# Mutating an antibody Fv against general stress protein 14

The target is general stress protein 14 from Pseudomonas: MTDTTLILCFHPDLGRSYTNRTLLESVKDLPGIEIVDLYGAYPSDQVDTKLEVQRLLSAQRLVLQFPVQWYSTPALLKTWQDSVLTRMYYIAYESEGRHLEGLPVMLVATAGNSPESYCETGSNGFDLEQLMHPLRATAHRCQWSWHEPFQVYRANKLSVAELDMIAIRYRARIKRFQCTKLR

The starting Fv, numbered sequentially along each chain (H: heavy, L: light; target residues have no prefix): VH: EVQLVESGGGVVQPGRSLRLSCAASGFTSKYSIPHWVRQAPGKGLEWVAVILTFAPRQYYADSVKGRFTISRDNSKSTLYLQMNNLRAEDTAVYYCARLDIRLRKRNDNGKSKNMYWGQGTLVTVSS VL: QSVLTQPPSVSAAPGQKVTISCSGSSSNIGDNDVSWYQQLPGTAPKLLIYDDNKRPSGIPDRFSGSKSGTSATLGITGLQTGDEADYYCGTEDSDSNDYVFGGGTKLTVL

All structures and binding changes here are computed predictions, unconfirmed by measurement.

## Trial 1: H:F54Y and L:E92Y

Grafting H:F54Y and L:E92Y onto the starting design, the initial baseline, greatly loosens its predicted grip. In the baseline, H:Phe54 of CDR-H2 packs against Ser26, Ala167, Ile168 and Arg171, while L:Glu92 of CDR-L3 hydrogen-bonds to Ser159. The variant has no reliable pose. An added hydroxyl may crowd the first site, or a ring may disrupt the second.

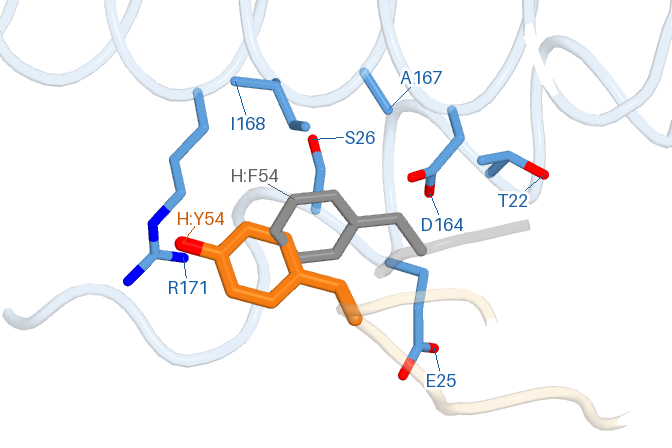
H:F54Y overlaid on the baseline pose near Ser26, Ala167, Ile168 and Arg171, with the old side chain gray, the new one orange and target residues blue. These views use one predicted model apiece and draw its polar contacts as dashes; a bond that most other predictions lack is treated as absent in the text.

## Trial 2: H:I101V, H:D108E and L:N32Q

The predicted outlook for H:I101V, H:D108E and L:N32Q is positive, and all three enter the baseline. In CDR-H3, H:Val101 keeps the isoleucine's packing on Ala161 and Met165 and adds Glu162, while H:Glu108 finds no lasting partner. In CDR-L1, L:Asn32 only grazed the target, but the longer L:Gln32 hydrogen-bonds to the Lys157 backbone. That reach plausibly helps, although the credit cannot be divided.

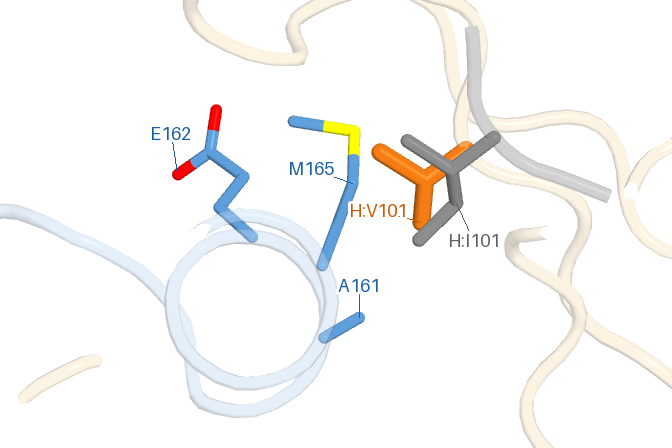
H:I101V beside Ala161, Glu162 and Met165.

## Trial 3: H:F54S, H:R104L and H:K113R

Together, H:F54S, H:R104L and H:K113R are a large predicted setback. No dependable pose emerges. Serine removes the ring at H:54, and arginine alters the CDR-H3 side chain that formed a salt bridge with Glu162. H:Arg104 had no stable contact to lose.

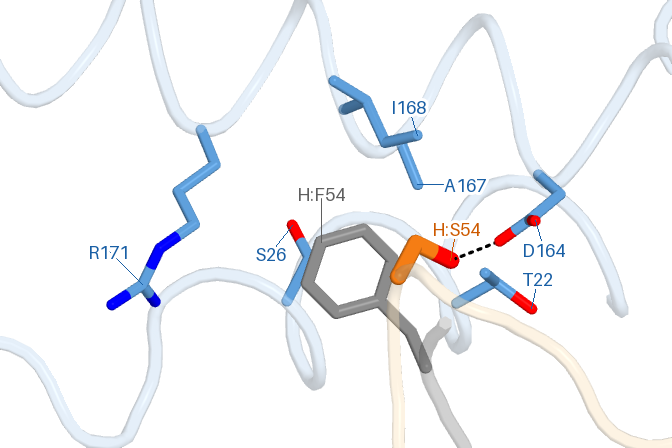
H:F54S beside Ser26, Ala167, Ile168 and Arg171.

## Trial 4: H:F54S, H:R104T and H:E108Q

Combining H:F54S, H:R104T and H:E108Q weakens predicted binding. H:Ser54 hydrogen-bonds to Asp164 but loses the ring's packing, and H:Thr53 loses a hydrogen bond to that aspartate. H:Thr104 brushes Arg169, while H:Gln108 gains hydrogen bonds to Gln151 and Arg169. The new polar contacts apparently cannot repay the losses around CDR-H2.

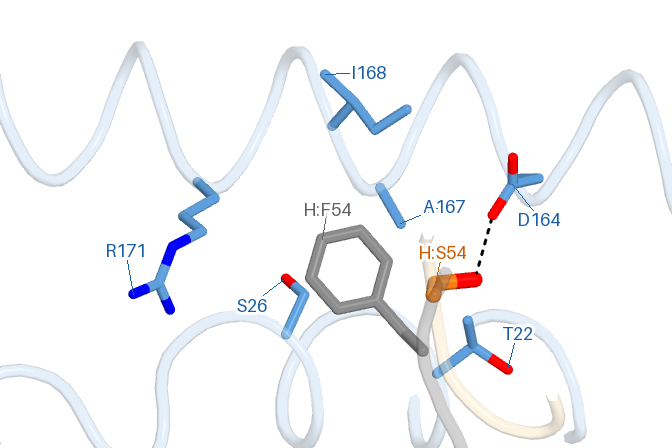
H:F54S beside Asp164, Ala167 and Ile168.

## Trial 5: H:Y31F, H:F54W and H:N107D

The model estimates that H:Y31F, H:F54W and H:N107D sharply diminish binding. H:Tyr31 of CDR-H1 lay against Met165, Ile168 and Arg169, whereas H:Asn107 hardly reached Pro115. Tryptophan may be too large for the phenylalanine's site, but without a credible pose the lost hydroxyl and added charge remain suspects too.

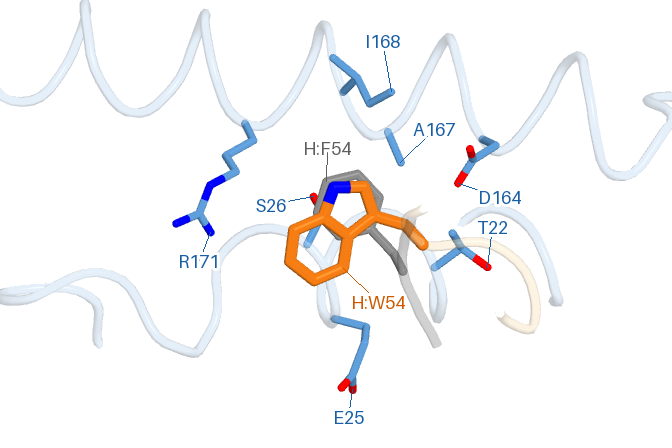
H:F54W beside Ser26, Ala167, Ile168 and Arg171.

## Trial 6: H:L52F, H:F54S and H:P56L

Adding H:L52F, H:F54S and H:P56L greatly loosens the predicted grip, leaving the pose unresolved. All three alter CDR-H2, where H:Leu52 rested on Val160 and Asp164, and H:Pro56 on Tyr18. Adding bulk, removing the H:54 ring and releasing proline's backbone constraint may together reshape the loop.

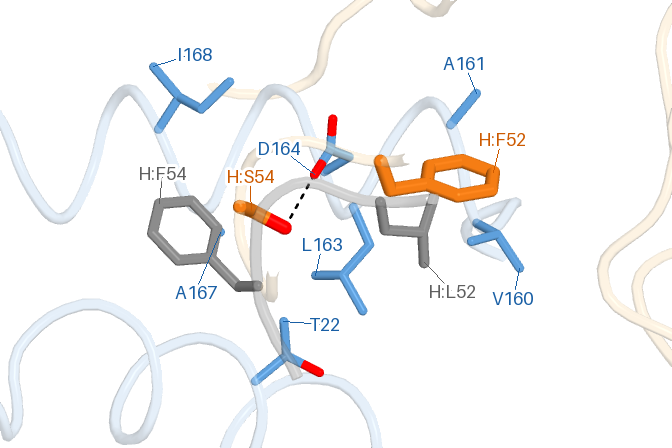
H:L52F and H:F54S beside Val160, Asp164, Ala167 and Ile168.

## Trial 7: H:F54L, H:E108F and L:D31E

For H:F54L, H:E108F and L:D31E, the computed outlook is strongly negative. H:Glu108 had no firm contact, but L:Asp31 packed on Lys157 and hydrogen-bonded to Arg154 through backbone. Lengthening it could disturb CDR-L1 while leucine reduces packing at H:54. No trustworthy pose is available to check either idea.

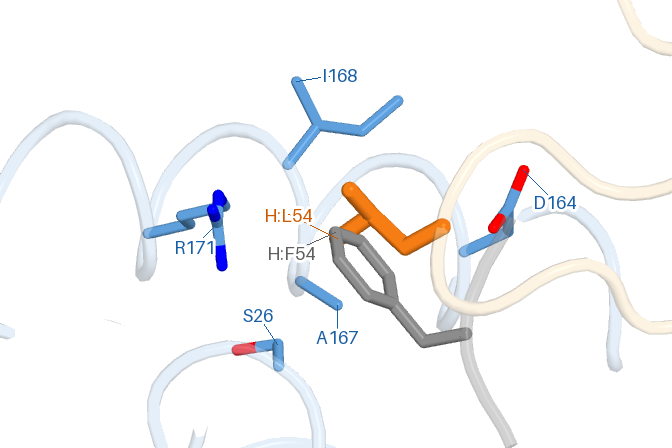
H:F54L beside Ser26, Ala167, Ile168 and Arg171.

## Trial 8: H:F54L and H:N109L

The pair H:F54L and H:N109L is a major predicted setback, with no settled pose. Besides losing the H:54 ring, the binder trades polar H:Asn109, which lay against Tyr153, for a hydrophobic residue that may suit that part of CDR-H3 poorly.

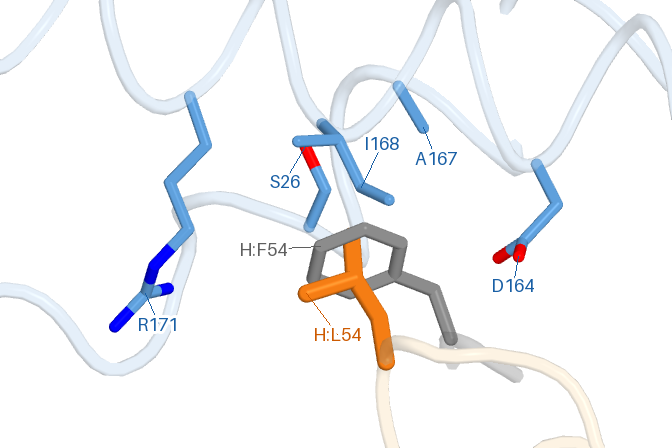
H:F54L beside Asp164, Ala167 and Ile168.

## Trial 9: H:A55V

H:A55V severely weakens predicted binding. H:Ala55 fitted its methyl group against Glu25, and with valine no convincing pose is found. Because this mutation stands alone, it suggests that the site or the loop's shape cannot accommodate a branched side chain.

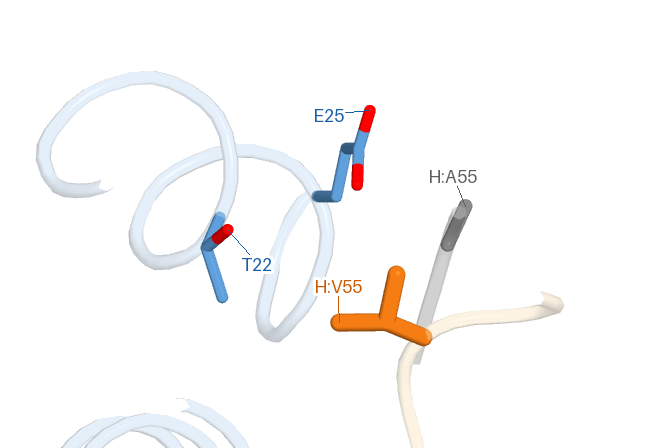
H:A55V beside Thr22 and Glu25.

## Trial 10: H:F54L

By the model's estimate, H:F54L alone diminishes binding. Leucine retains Ser26, Ala167, Ile168 and the backbone bond to Asp164, but misses Arg171. H:Ile33, H:Ala55 and H:Pro56 also lose contacts, so the phenyl ring may help seat the surrounding loops. The loss is milder than in trials 7 and 8, implying that the accompanying mutations there added to the cost.

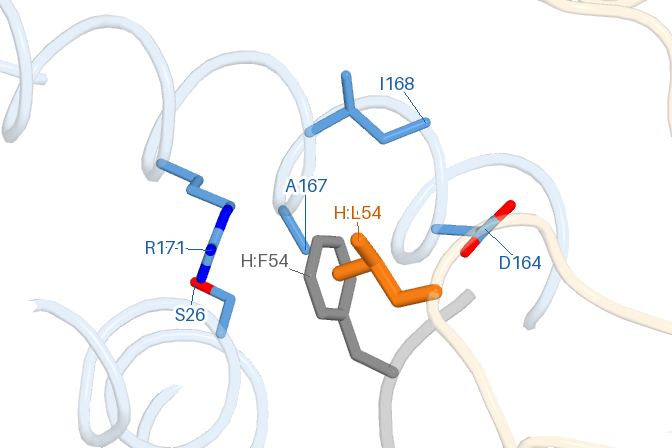
H:F54L beside Ser26, Ala167, Ile168 and Arg171.

## Trial 11: H:T53P and H:V101D

Introducing H:T53P and H:V101D greatly loosens the predicted grip and yields no reliable pose. H:Thr53 hydrogen-bonded to Asp164 through both backbone and side chain, and proline has neither an amide hydrogen nor a hydroxyl to donate. Aspartate at H:101 would bring negative charge to a packing site beside Glu162. Either could explain the result.

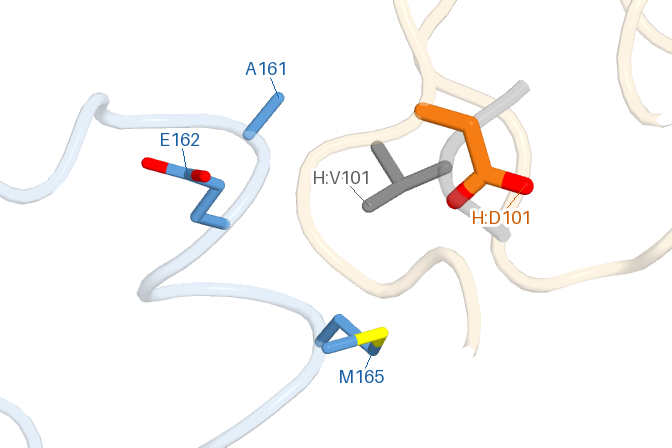
H:V101D overlaid on the baseline pose beside Ala161, Glu162 and Met165.

## Trial 12: H:L52W and L:Q32E

The predicted outlook for H:L52W and L:Q32E is strongly negative, and the pose is uncertain. Tryptophan may overfill the leucine's space against Val160 and Asp164. Glutamate keeps the length of L:Gln32 but lacks its amide donor, which could cost the bond to the Lys157 backbone.

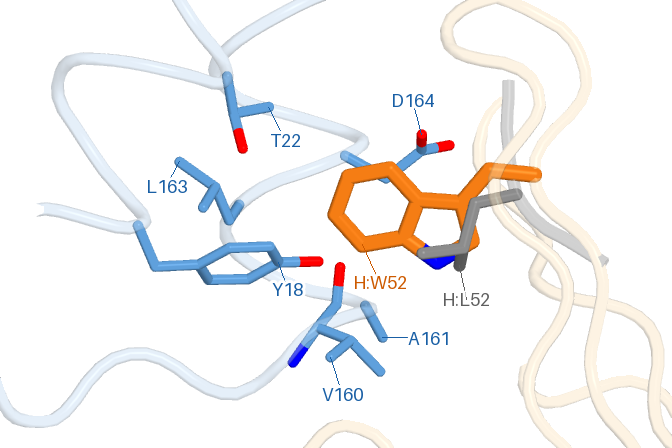
H:L52W overlaid on the baseline pose near Tyr18, Val160 and Asp164.

## Trial 13: H:T53L

H:T53L amounts to a large predicted setback. Threonine both packed on Ile168 and hydrogen-bonded to Asp164, while leucine is larger and has no hydroxyl. No dependable pose remains, which, like trial 11, suggests a need for a compact hydrogen-bond donor here.

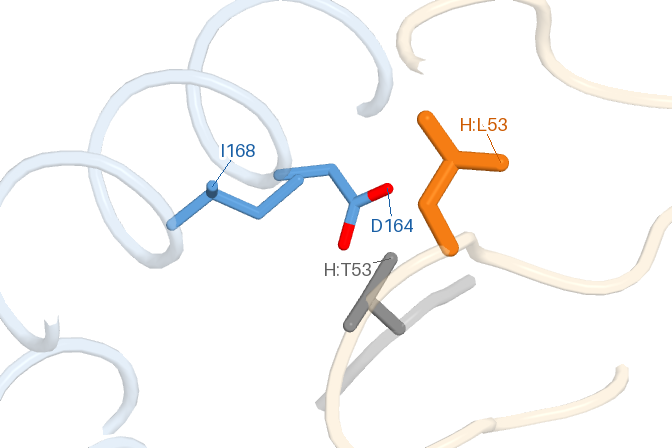
H:T53L beside Asp164 and Ile168.

## Trial 14: H:A55T, H:V101R and L:Q32N

H:A55T, H:V101R and L:Q32N greatly weaken predicted binding, giving no credible pose. Threonine branches like the valine of trial 9 and may fit equally badly by Glu25. Arginine is also much longer than the valine lying on Ala161 and Met165, and asparagine may fall short of Lys157.

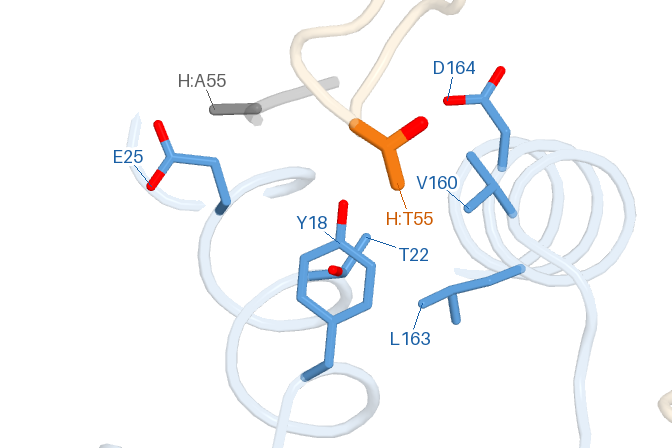
H:A55T near Tyr18, Thr22 and Glu25.

## Trial 15: H:E108D and L:Q32N

The model estimates that H:E108D and L:Q32N, which undo part of trial 2, sharply diminish binding. H:Asp108 skims Pro115, where the glutamate had no fixed partner. L:Asn32 loses the Lys157 bond and only brushes Ser159. L:Asp31 also lets go of Arg154 and Lys157, and L:Glu92 of the Ala161 backbone. These losses point toward glutamine as a light-chain anchor, though the two mutations are not separated.

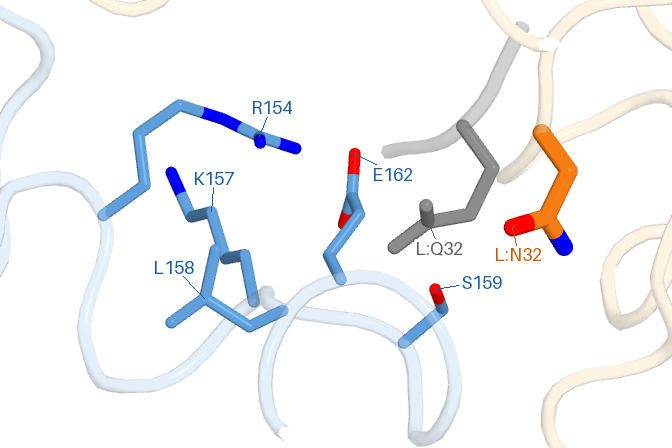
L:Q32N beside Arg154, Lys157 and Ser159.

## Trial 16: H:V101I and H:N109D

Grafting H:V101I and H:N109D onto the baseline improves its predicted grip, and both are carried forward. The restored isoleucine touches the same residues as valine. H:Asp109 exchanges the asparagine's packing on Tyr153 for a salt bridge with Arg154, although it also approaches the like-charged Glu162. The bridge may outweigh that repulsion, but the isoleucine could contribute too.

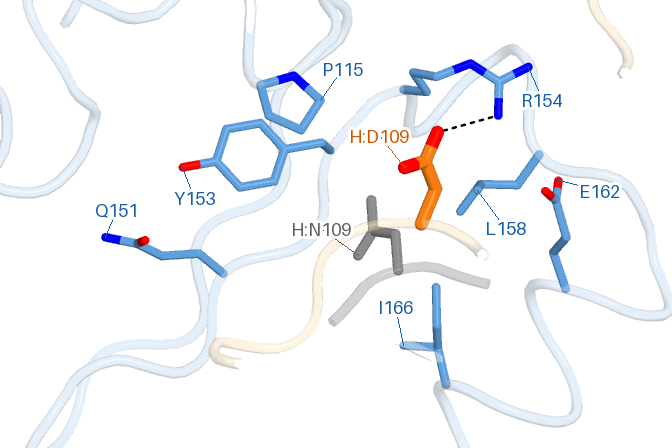
H:N109D beside Tyr153, Arg154 and Glu162.

## Trial 17: H:K111P

The computed outlook for H:K111P is positive, and it joins the baseline. The lysine had no persistent contact, whereas proline packs on Met165. Nearby, H:Glu108 shifts from Tyr153 to Glu116, and H:Ala55 loses its touch on Glu25. Proline probably helps by covering a hydrophobic side chain, and it may also stiffen CDR-H3.

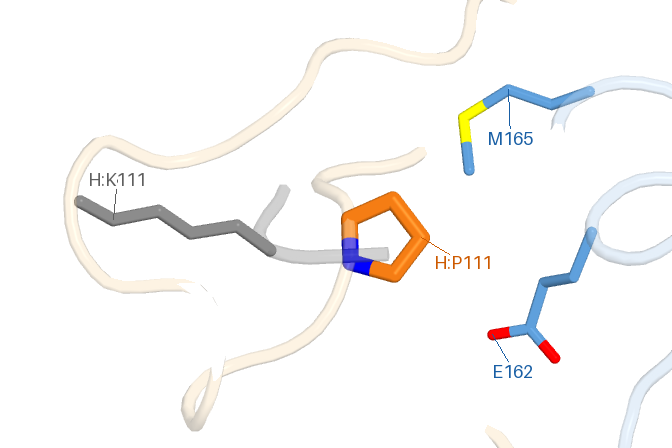
H:K111P beside Glu162 and Met165.

## What the target wants from a binder

The best design is the product of trial 17: VH: EVQLVESGGGVVQPGRSLRLSCAASGFTSKYSIPHWVRQAPGKGLEWVAVILTFAPRQYYADSVKGRFTISRDNSKSTLYLQMNNLRAEDTAVYYCARLDIRLRKRNEDGPSKNMYWGQGTLVTVSS VL: QSVLTQPPSVSAAPGQKVTISCSGSSSNIGDQDVSWYQQLPGTAPKLLIYDDNKRPSGIPDRFSGSKSGTSATLGITGLQTGDEADYYCGTEDSDSNDYVFGGGTKLTVL

It differs from the start by H:D108E, H:N109D, H:K111P and L:N32Q. Its predicted binding is far better, with moderate confidence in the modelled interface.

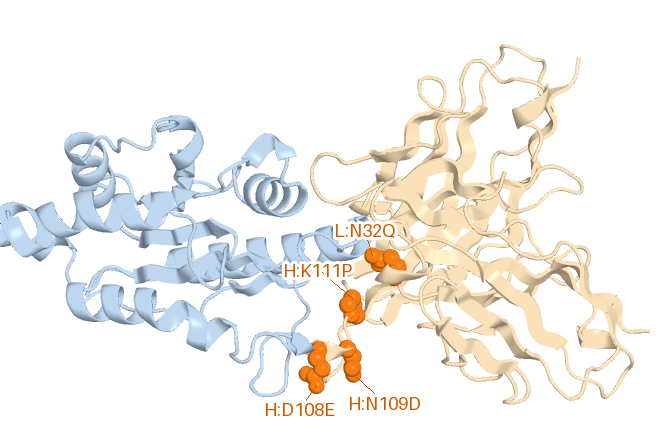
The whole final complex, with the target pale blue, the binder pale orange and side chains that differ from the start as orange spheres.

The predictions favor close packing along the target helix from Val160 to Arg171. CDR-H2 carries much of this, with leucine at H:52, threonine donating hydrogen bonds to Asp164 at H:53, phenylalanine reaching Ala167, Ile168 and Arg171 at H:54, and a small alanine at H:55. Met165 suits nonpolar cover, supplied by H:Tyr31, H:Ile101, H:Leu103 and H:Pro111.

Around that core, the predictions favor polar partners: L:Gln32 for the Lys157 backbone, L:Asp31 by Arg154, L:Glu92 for Ser159 and H:Lys113 for Glu162. Aspartate at H:109 appears useful, although its bridge to Arg154 is not among the final design's contacts.

The clearest changes to avoid, each predicted to weaken binding on its own, are leucine at H:53 or H:54 and valine at H:55. Aromatic bulk at H:52, other replacements at H:54, charge at H:101 and a shorter or acidic side chain at L:32 also look unfavorable, but were tried only in combination.